The target was a bacterial protein containing a DUF2007 domain, and the binder was a nanobody of 122 residues.

Target sequence: MKNHTLVLCESKIIISGLSLLLKENGFTPIVKSGTIPGYDLTLDMDELYVDNEDLESSKKYVEVYKQQIEKKD

Starting nanobody: QVQLQESGGGLVQPGGSLRLSCSASGSSVSDYAMGWYRQALGKQRELVANILTTGNTMYIDSVKGRFTISRDNAKNMVYLQMNSLKPEDTAVYFCNARDTSNPYASESKQYWGQGTQVTVSS

Predicted complex (target, then binder):
């Protein structure tokens, strides 16, 4: 039975960029949008999942990407 | 299935600090995406911060740099440290646990606490 891990919850733009980065490096991330109960319309948050089998190998890409978005002003 | 109970709310002056606690039972907090939501009078409930099973955290822009979410797996607790509080932070704060193991489900299973009132009086 395959399971997934939610690795990042951010804006649509940020999640789209991470999804593309992971796909370019051979992963198959899943993006889930607009489904969090209690969602505030001022918060446009998407969620990015990876397969548990890919969690460790994708980790460096996720961490580097997070550092890049944290430097953005 | 997890049961959640918040504590630590109260009345505080602007610029003050509070730490909210969420005690979990029935399941480990490490198995869920844990979050804090708030609901001000007459407004819809909004996400404030979450901490994913990986330990990754997210904050809404209005609380970045002031609020810190953390998790203590040994005590089965989640915390929200709130510093530099402002009147606009006044709300009932809710702890949330969300099962994120199946991204294909149309709805994630969620569990909520009863809420704790935070009032920042100017």

The site centred on the target's β-strands and their adjoining loops. At the start, the nanobody's CDR2 lay along target residues Leu6 to Cys9, while CDR3 reached His4, Ile30, Lys32, Glu47 and Tyr49. Numbering is sequential along each chain and follows no antibody scheme. All structures were modelled, and every effect on binding is a prediction drawn from them, not a measurement.

## Mutant 1: positions 102 and 103

The first mutant carried methionine in place of Asn102 and phenylalanine in place of Pro103, both in CDR3. Asn102 had no steady contact, whereas Pro103 rested against the target's His4, Ile30 and Tyr49. It ranked far lower than the start, with no reliable bound pose. Losing proline's compact, rigid ring may have disturbed the loop, although methionine could share the blame.

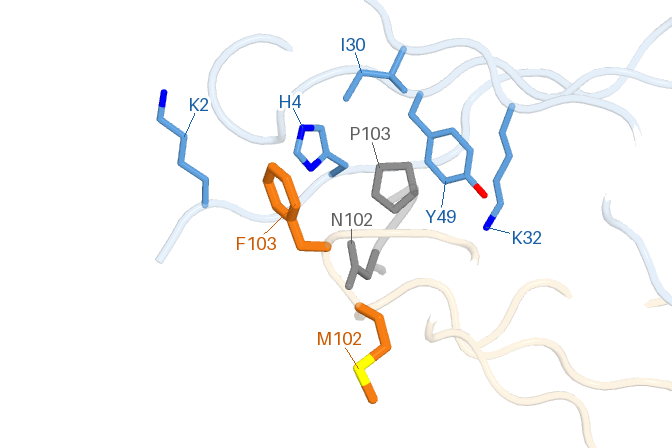
Phe103 and Met102 overlaid on the earlier pose near target His4, Ile30 and Tyr49, with old side chains gray, new ones orange and target residues blue. Dashes in these pictures mark polar contacts in a single prediction; the discussion ignores those that don't recur across predictions.

## Mutant 2: positions 58 and 107

Tyrosine was introduced in place of Met58, a CDR2 residue touching the target's Cys9 and Met45, and aspartate in place of Glu107, which had no steady contact in CDR3. The pair ranked higher and became the working design. Tyr58 kept both partners and added target Glu10, while the binder's Leu47 reached Met45 and its Leu52 reached Cys9. Asp107 made no lasting contact, so broader aromatic packing was the likelier cause, though neither edit was tested alone.

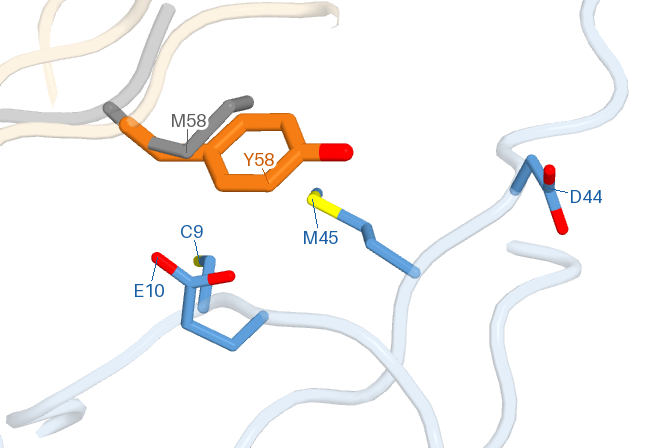
Tyrosine in place of Met58, beside target Cys9, Glu10 and Met45.

## Mutant 3: position 101

The sole edit was asparagine in place of Ser101, a CDR3 residue that touched target Lys2 and hydrogen-bonded, backbone to backbone, with His4. It was predicted to be strongly deleterious, and no dependable complex emerged. The close approach of the two backbones may have suited serine's small hydroxyl side chain.

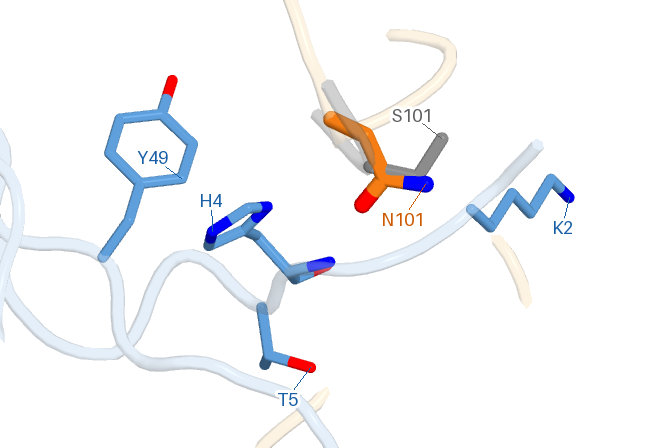
Asparagine in place of Ser101, overlaid on the earlier pose near target Lys2 and His4.

## Mutant 4: positions 58 and 101

This mutant combined tryptophan in place of Tyr58, which covered target Cys9, Glu10 and Met45, with alanine in place of Ser101, the neighbour of target Lys2 and His4. It ranked far worse than the working design and could not be placed with confidence. Either the larger ring or the loss of serine's hydroxyl could have been responsible.

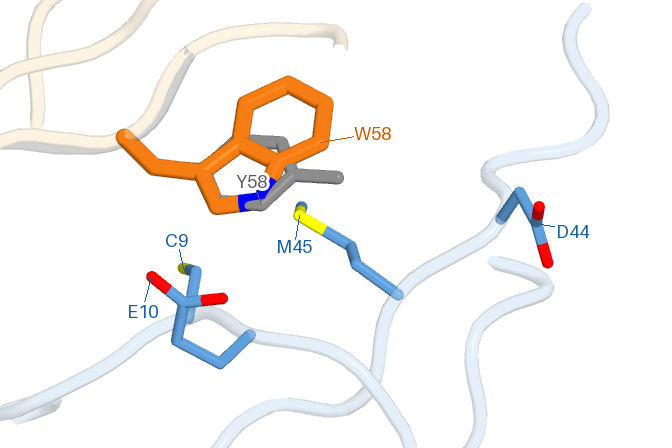
Tryptophan in place of Tyr58, overlaid on the earlier pose near target Cys9, Glu10 and Met45.

## Mutant 5: positions 52 and 110

Glutamate in place of Leu52 altered a CDR2 residue lying along target Leu6 to Cys9. Leucine in place of Gln110 altered a CDR3 residue hydrogen-bonded to target Tyr39 and the Gly38 backbone. Together they ranked much lower, without a credible pose. Burying charge against a hydrophobic strand was probably costly, as may have been the loss of glutamine's hydrogen bonds.

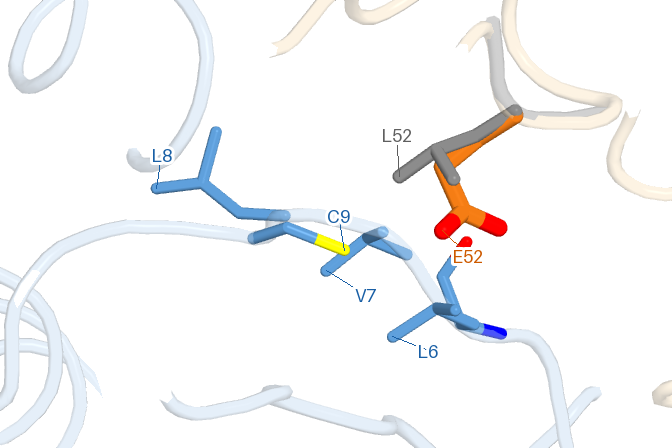
Glutamate in place of Leu52, overlaid on the earlier pose along target Leu6 to Cys9.

## Mutant 6: positions 100 and 110

Here CDR3 received leucine in place of Thr100, which contacted target Leu6, and tryptophan in place of Gln110, the partner of target Gly38 and Tyr39. The combination was predicted to be highly deleterious, leaving the binding mode unresolved. Both side chains grew, so crowding at either position was plausible.

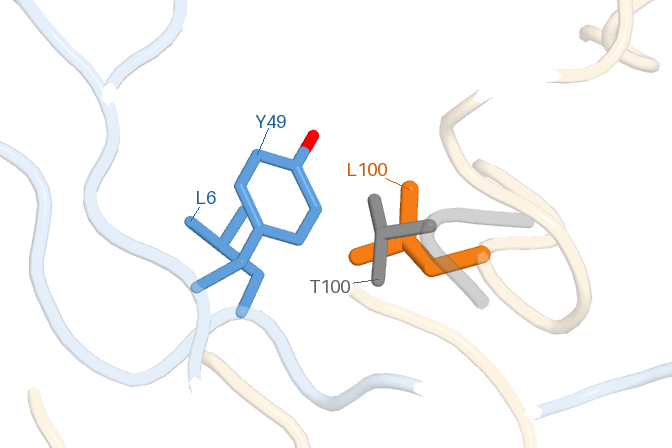
Leucine in place of Thr100, overlaid on the earlier pose near target Leu6 and Tyr49.

## Mutant 7: positions 99 and 100

Asparagine in place of Asp99, a CDR3 residue without steady contacts, accompanied isoleucine in place of Thr100, beside target Leu6. This mutant ranked far below the working design, and its placement was uncertain. Isoleucine kept threonine's branching but lacked its hydroxyl; that loss, or removal of the neighbouring charge, may have unsettled the loop.

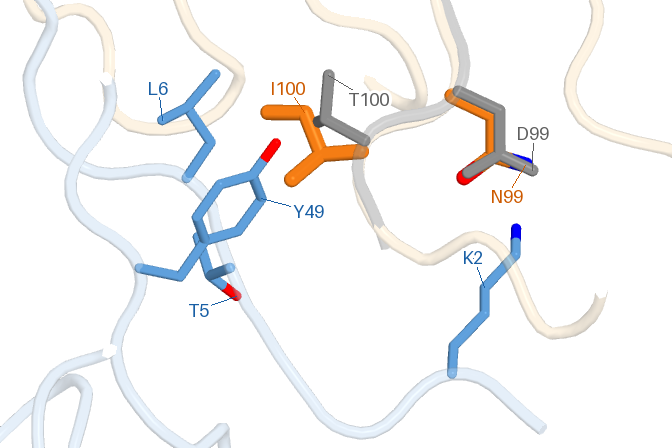
Ile100 and Asn99 overlaid on the earlier pose near target Lys2, Leu6 and Tyr49.

## Mutant 8: positions 103 and 106

The edits were asparagine in place of Pro103 and threonine in place of Ser106, both in CDR3. Proline lay against target His4, Ile30 and Tyr49, its backbone hydrogen-bonded to Lys32, while serine only grazed Pro37. The mutant ranked far worse and yielded no trustworthy pose. As in mutant 1, proline's packing and rigidity may have been missed, though a second edit again clouded the inference.

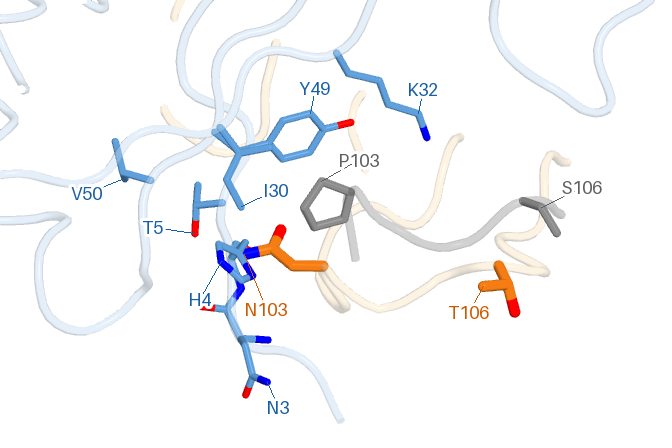
Asn103 and Thr106 overlaid on the earlier pose near target His4, Ile30, Lys32 and Tyr49.

## Mutant 9: positions 28 and 58

Isoleucine in place of Ser28, a CDR1 residue with no stable contact, was paired with arginine in place of Tyr58, over target Cys9, Glu10 and Met45. A strongly deleterious effect was predicted, with no convincing complex. Although arginine could in principle pair with Glu10, its charge may have suited the nonpolar Cys9 and Met45 poorly.

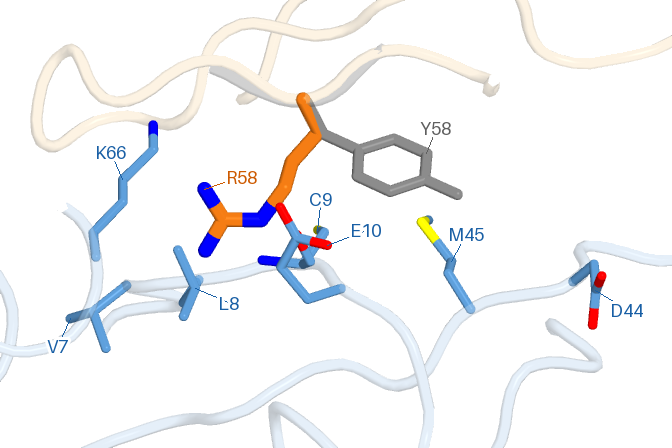
Arginine in place of Tyr58, overlaid on the earlier pose near target Cys9, Glu10 and Met45.

## Mutant 10: positions 100 and 104

Leucine in place of Thr100, next to target Leu6, was tried with valine in place of Tyr104, a CDR3 residue resting on target Ile30. The mutant ranked far lower and lacked a reliable pose. Leu100 was shared with mutant 6, which cast suspicion on it without clearing valine.

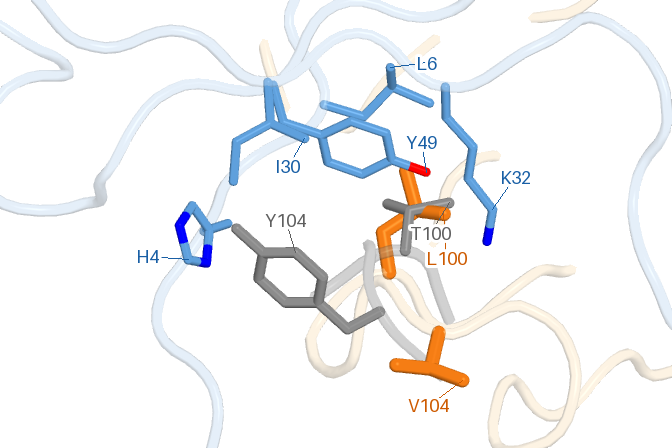
Leu100 and Val104 overlaid on the earlier pose near target Leu6, Ile30 and Tyr49.

## Mutant 11: positions 58 and 100

This mutant had leucine in place of Tyr58, which touched target Cys9, Glu10 and Met45, and serine in place of Thr100, which touched Leu6. It ranked much worse, with no well-supported complex. Both side chains shrank, so lost packing at either could explain the result.

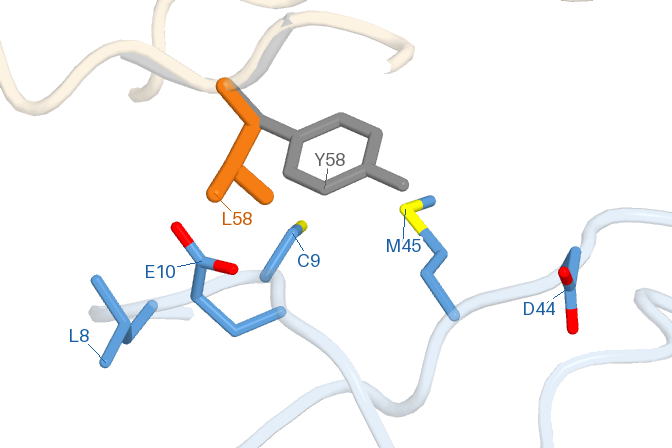
Leucine in place of Tyr58, overlaid on the earlier pose near target Cys9, Glu10 and Met45.

## Mutant 12: positions 101 and 104

Methionine in place of Ser101, adjoining target Lys2 and His4, came with histidine in place of Tyr104, adjoining Ile30. The pair was predicted to be severely deleterious, and no firm pose was found. The Ser101 replacements in mutants 3 and 4 had fared similarly, suggesting a need for serine's combination of small size and a hydroxyl.

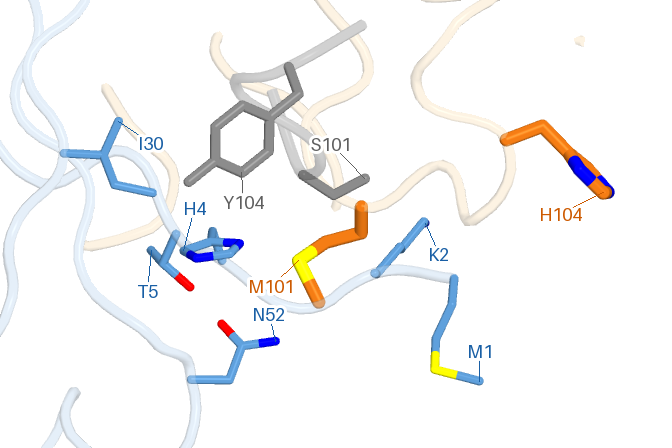
Met101 and His104 overlaid on the earlier pose near target Lys2, His4 and Ile30.

## Mutant 13: positions 104 and 105

CDR3 received asparagine in place of Tyr104, which leaned on target Ile30, and valine in place of Ala105, whose backbone hydrogen-bonded to target Lys32. The mutant ranked better and became the working design. Asn104 only brushed His4 and Ile30, and Val105 held no steady contact. These sparser contacts did not explain the gain, but indicated that an aromatic ring at 104 was dispensable.

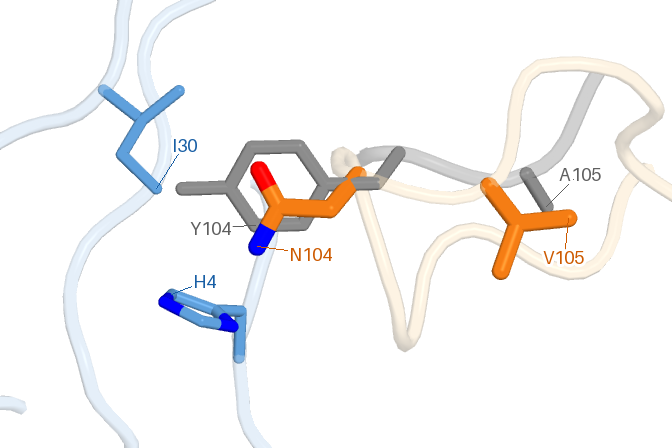
Asn104 and Val105 near target His4 and Ile30.

## Mutant 14: positions 54 and 104

Serine in place of Thr54, a CDR2 residue against target Val7, was combined with arginine in place of Asn104, which lightly touched target His4 and Ile30. The result ranked far lower, with its orientation on the target undetermined. Losing threonine's methyl group or adding a long cationic side chain may have been responsible.

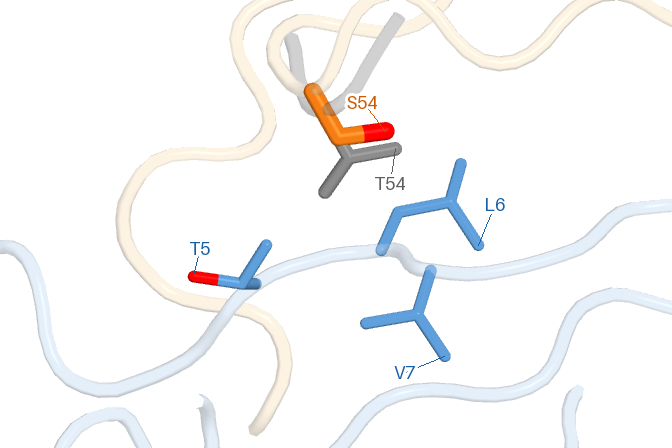
Serine in place of Thr54, overlaid on the earlier pose near target Thr5, Leu6 and Val7.

## Mutant 15: position 108

The only edit was glutamate in place of Ser108, a CDR3 residue with no persistent contact. It was predicted to be beneficial and was carried into the working design. Glu108 just reached target Tyr49. Elsewhere, the binder's Asn102 gained a hydrogen bond to the target's Met1 backbone, and its Trp112 lost contact with Tyr39. Glutamate formed no salt bridge with the target, so it may have acted indirectly by repositioning the loop.

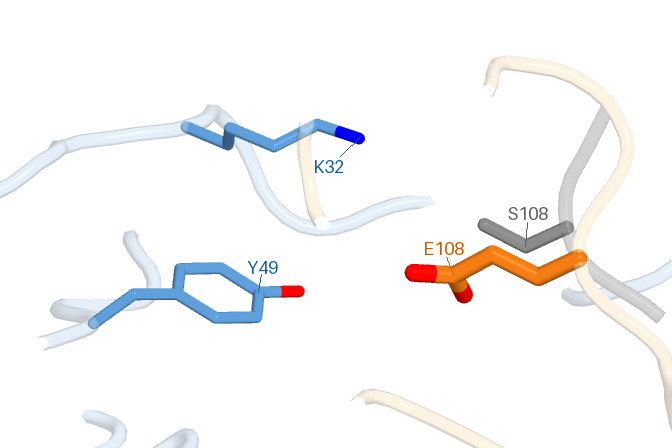
Glutamate in place of Ser108, near target Lys32 and Tyr49.

## Mutant 16: position 50

Valine was introduced in place of Asn50, a CDR2 residue in light contact with target Cys9 and Met45. The mutant ranked lower than the working design. Val50 grazed only Cys9, and framework residues Tyr37, Gln44 and Arg45 lost their respective contacts with target Pro37, Leu41 and Tyr39. The branched side chain may have shifted how the framework met that target loop.

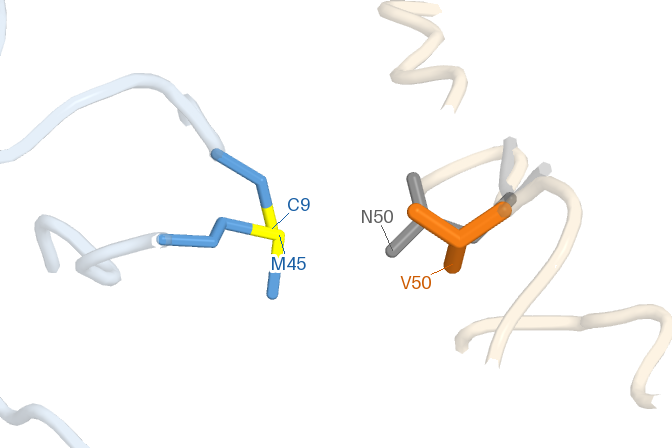
Valine in place of Asn50, near target Cys9 and Met45.

## The resulting design and its interface

Mutant 15 was the best design overall, ranking far higher than the start, with a confidently modelled interface. It differed from the start by Tyr58, Asn104, Val105, Asp107 and Glu108.

Final nanobody: QVQLQESGGGLVQPGGSLRLSCSASGSSVSDYAMGWYRQALGKQRELVANILTTGNTYYIDSVKGRFTISRDNAKNMVYLQMNSLKPEDTAVYFCNARDTSNPNVSDEKQYWGQGTQVTVSS

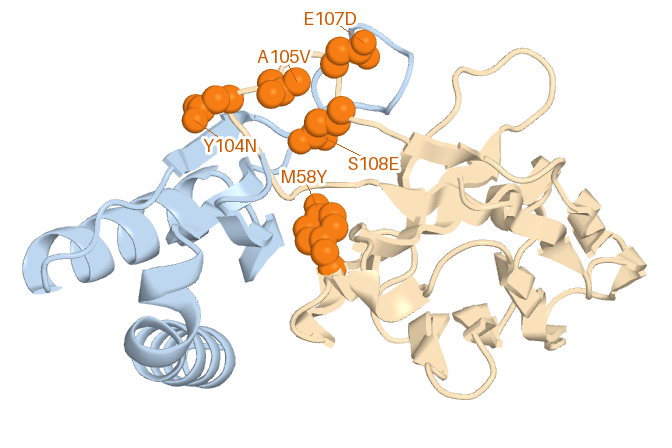
The final complex, with the target pale blue, the binder pale orange and side chains that differ from the start shown as orange spheres.

In CDR2, the predictions favored hydrophobic Leu52 and Thr54's methyl-bearing side chain along the target's Leu6 to Cys9 strand, with aromatic Tyr58 over Cys9, Glu10 and Met45. In CDR3, they favored compact residues: Thr100 against target Leu6, Ser101 beside the N-terminal backbone, and Pro103 against His4, Ile30 and Tyr49. Polar Asn50 and acidic Glu108 were preferred at the margins.

Other modelled contacts went untested. The binder's Asn56 hydrogen-bonded to target Val7 and Lys66, its Arg98 formed a salt bridge with Glu47, and its framework covered the target loop from Ile36 to Leu43.

The predictions argued against asparagine at 101 and valine at 50, each tested alone. Less certainly, because the edits came in pairs, they disfavored charge at 52 or 58, resizing Thr100, replacing Pro103, and hydrophobic replacements for Gln110.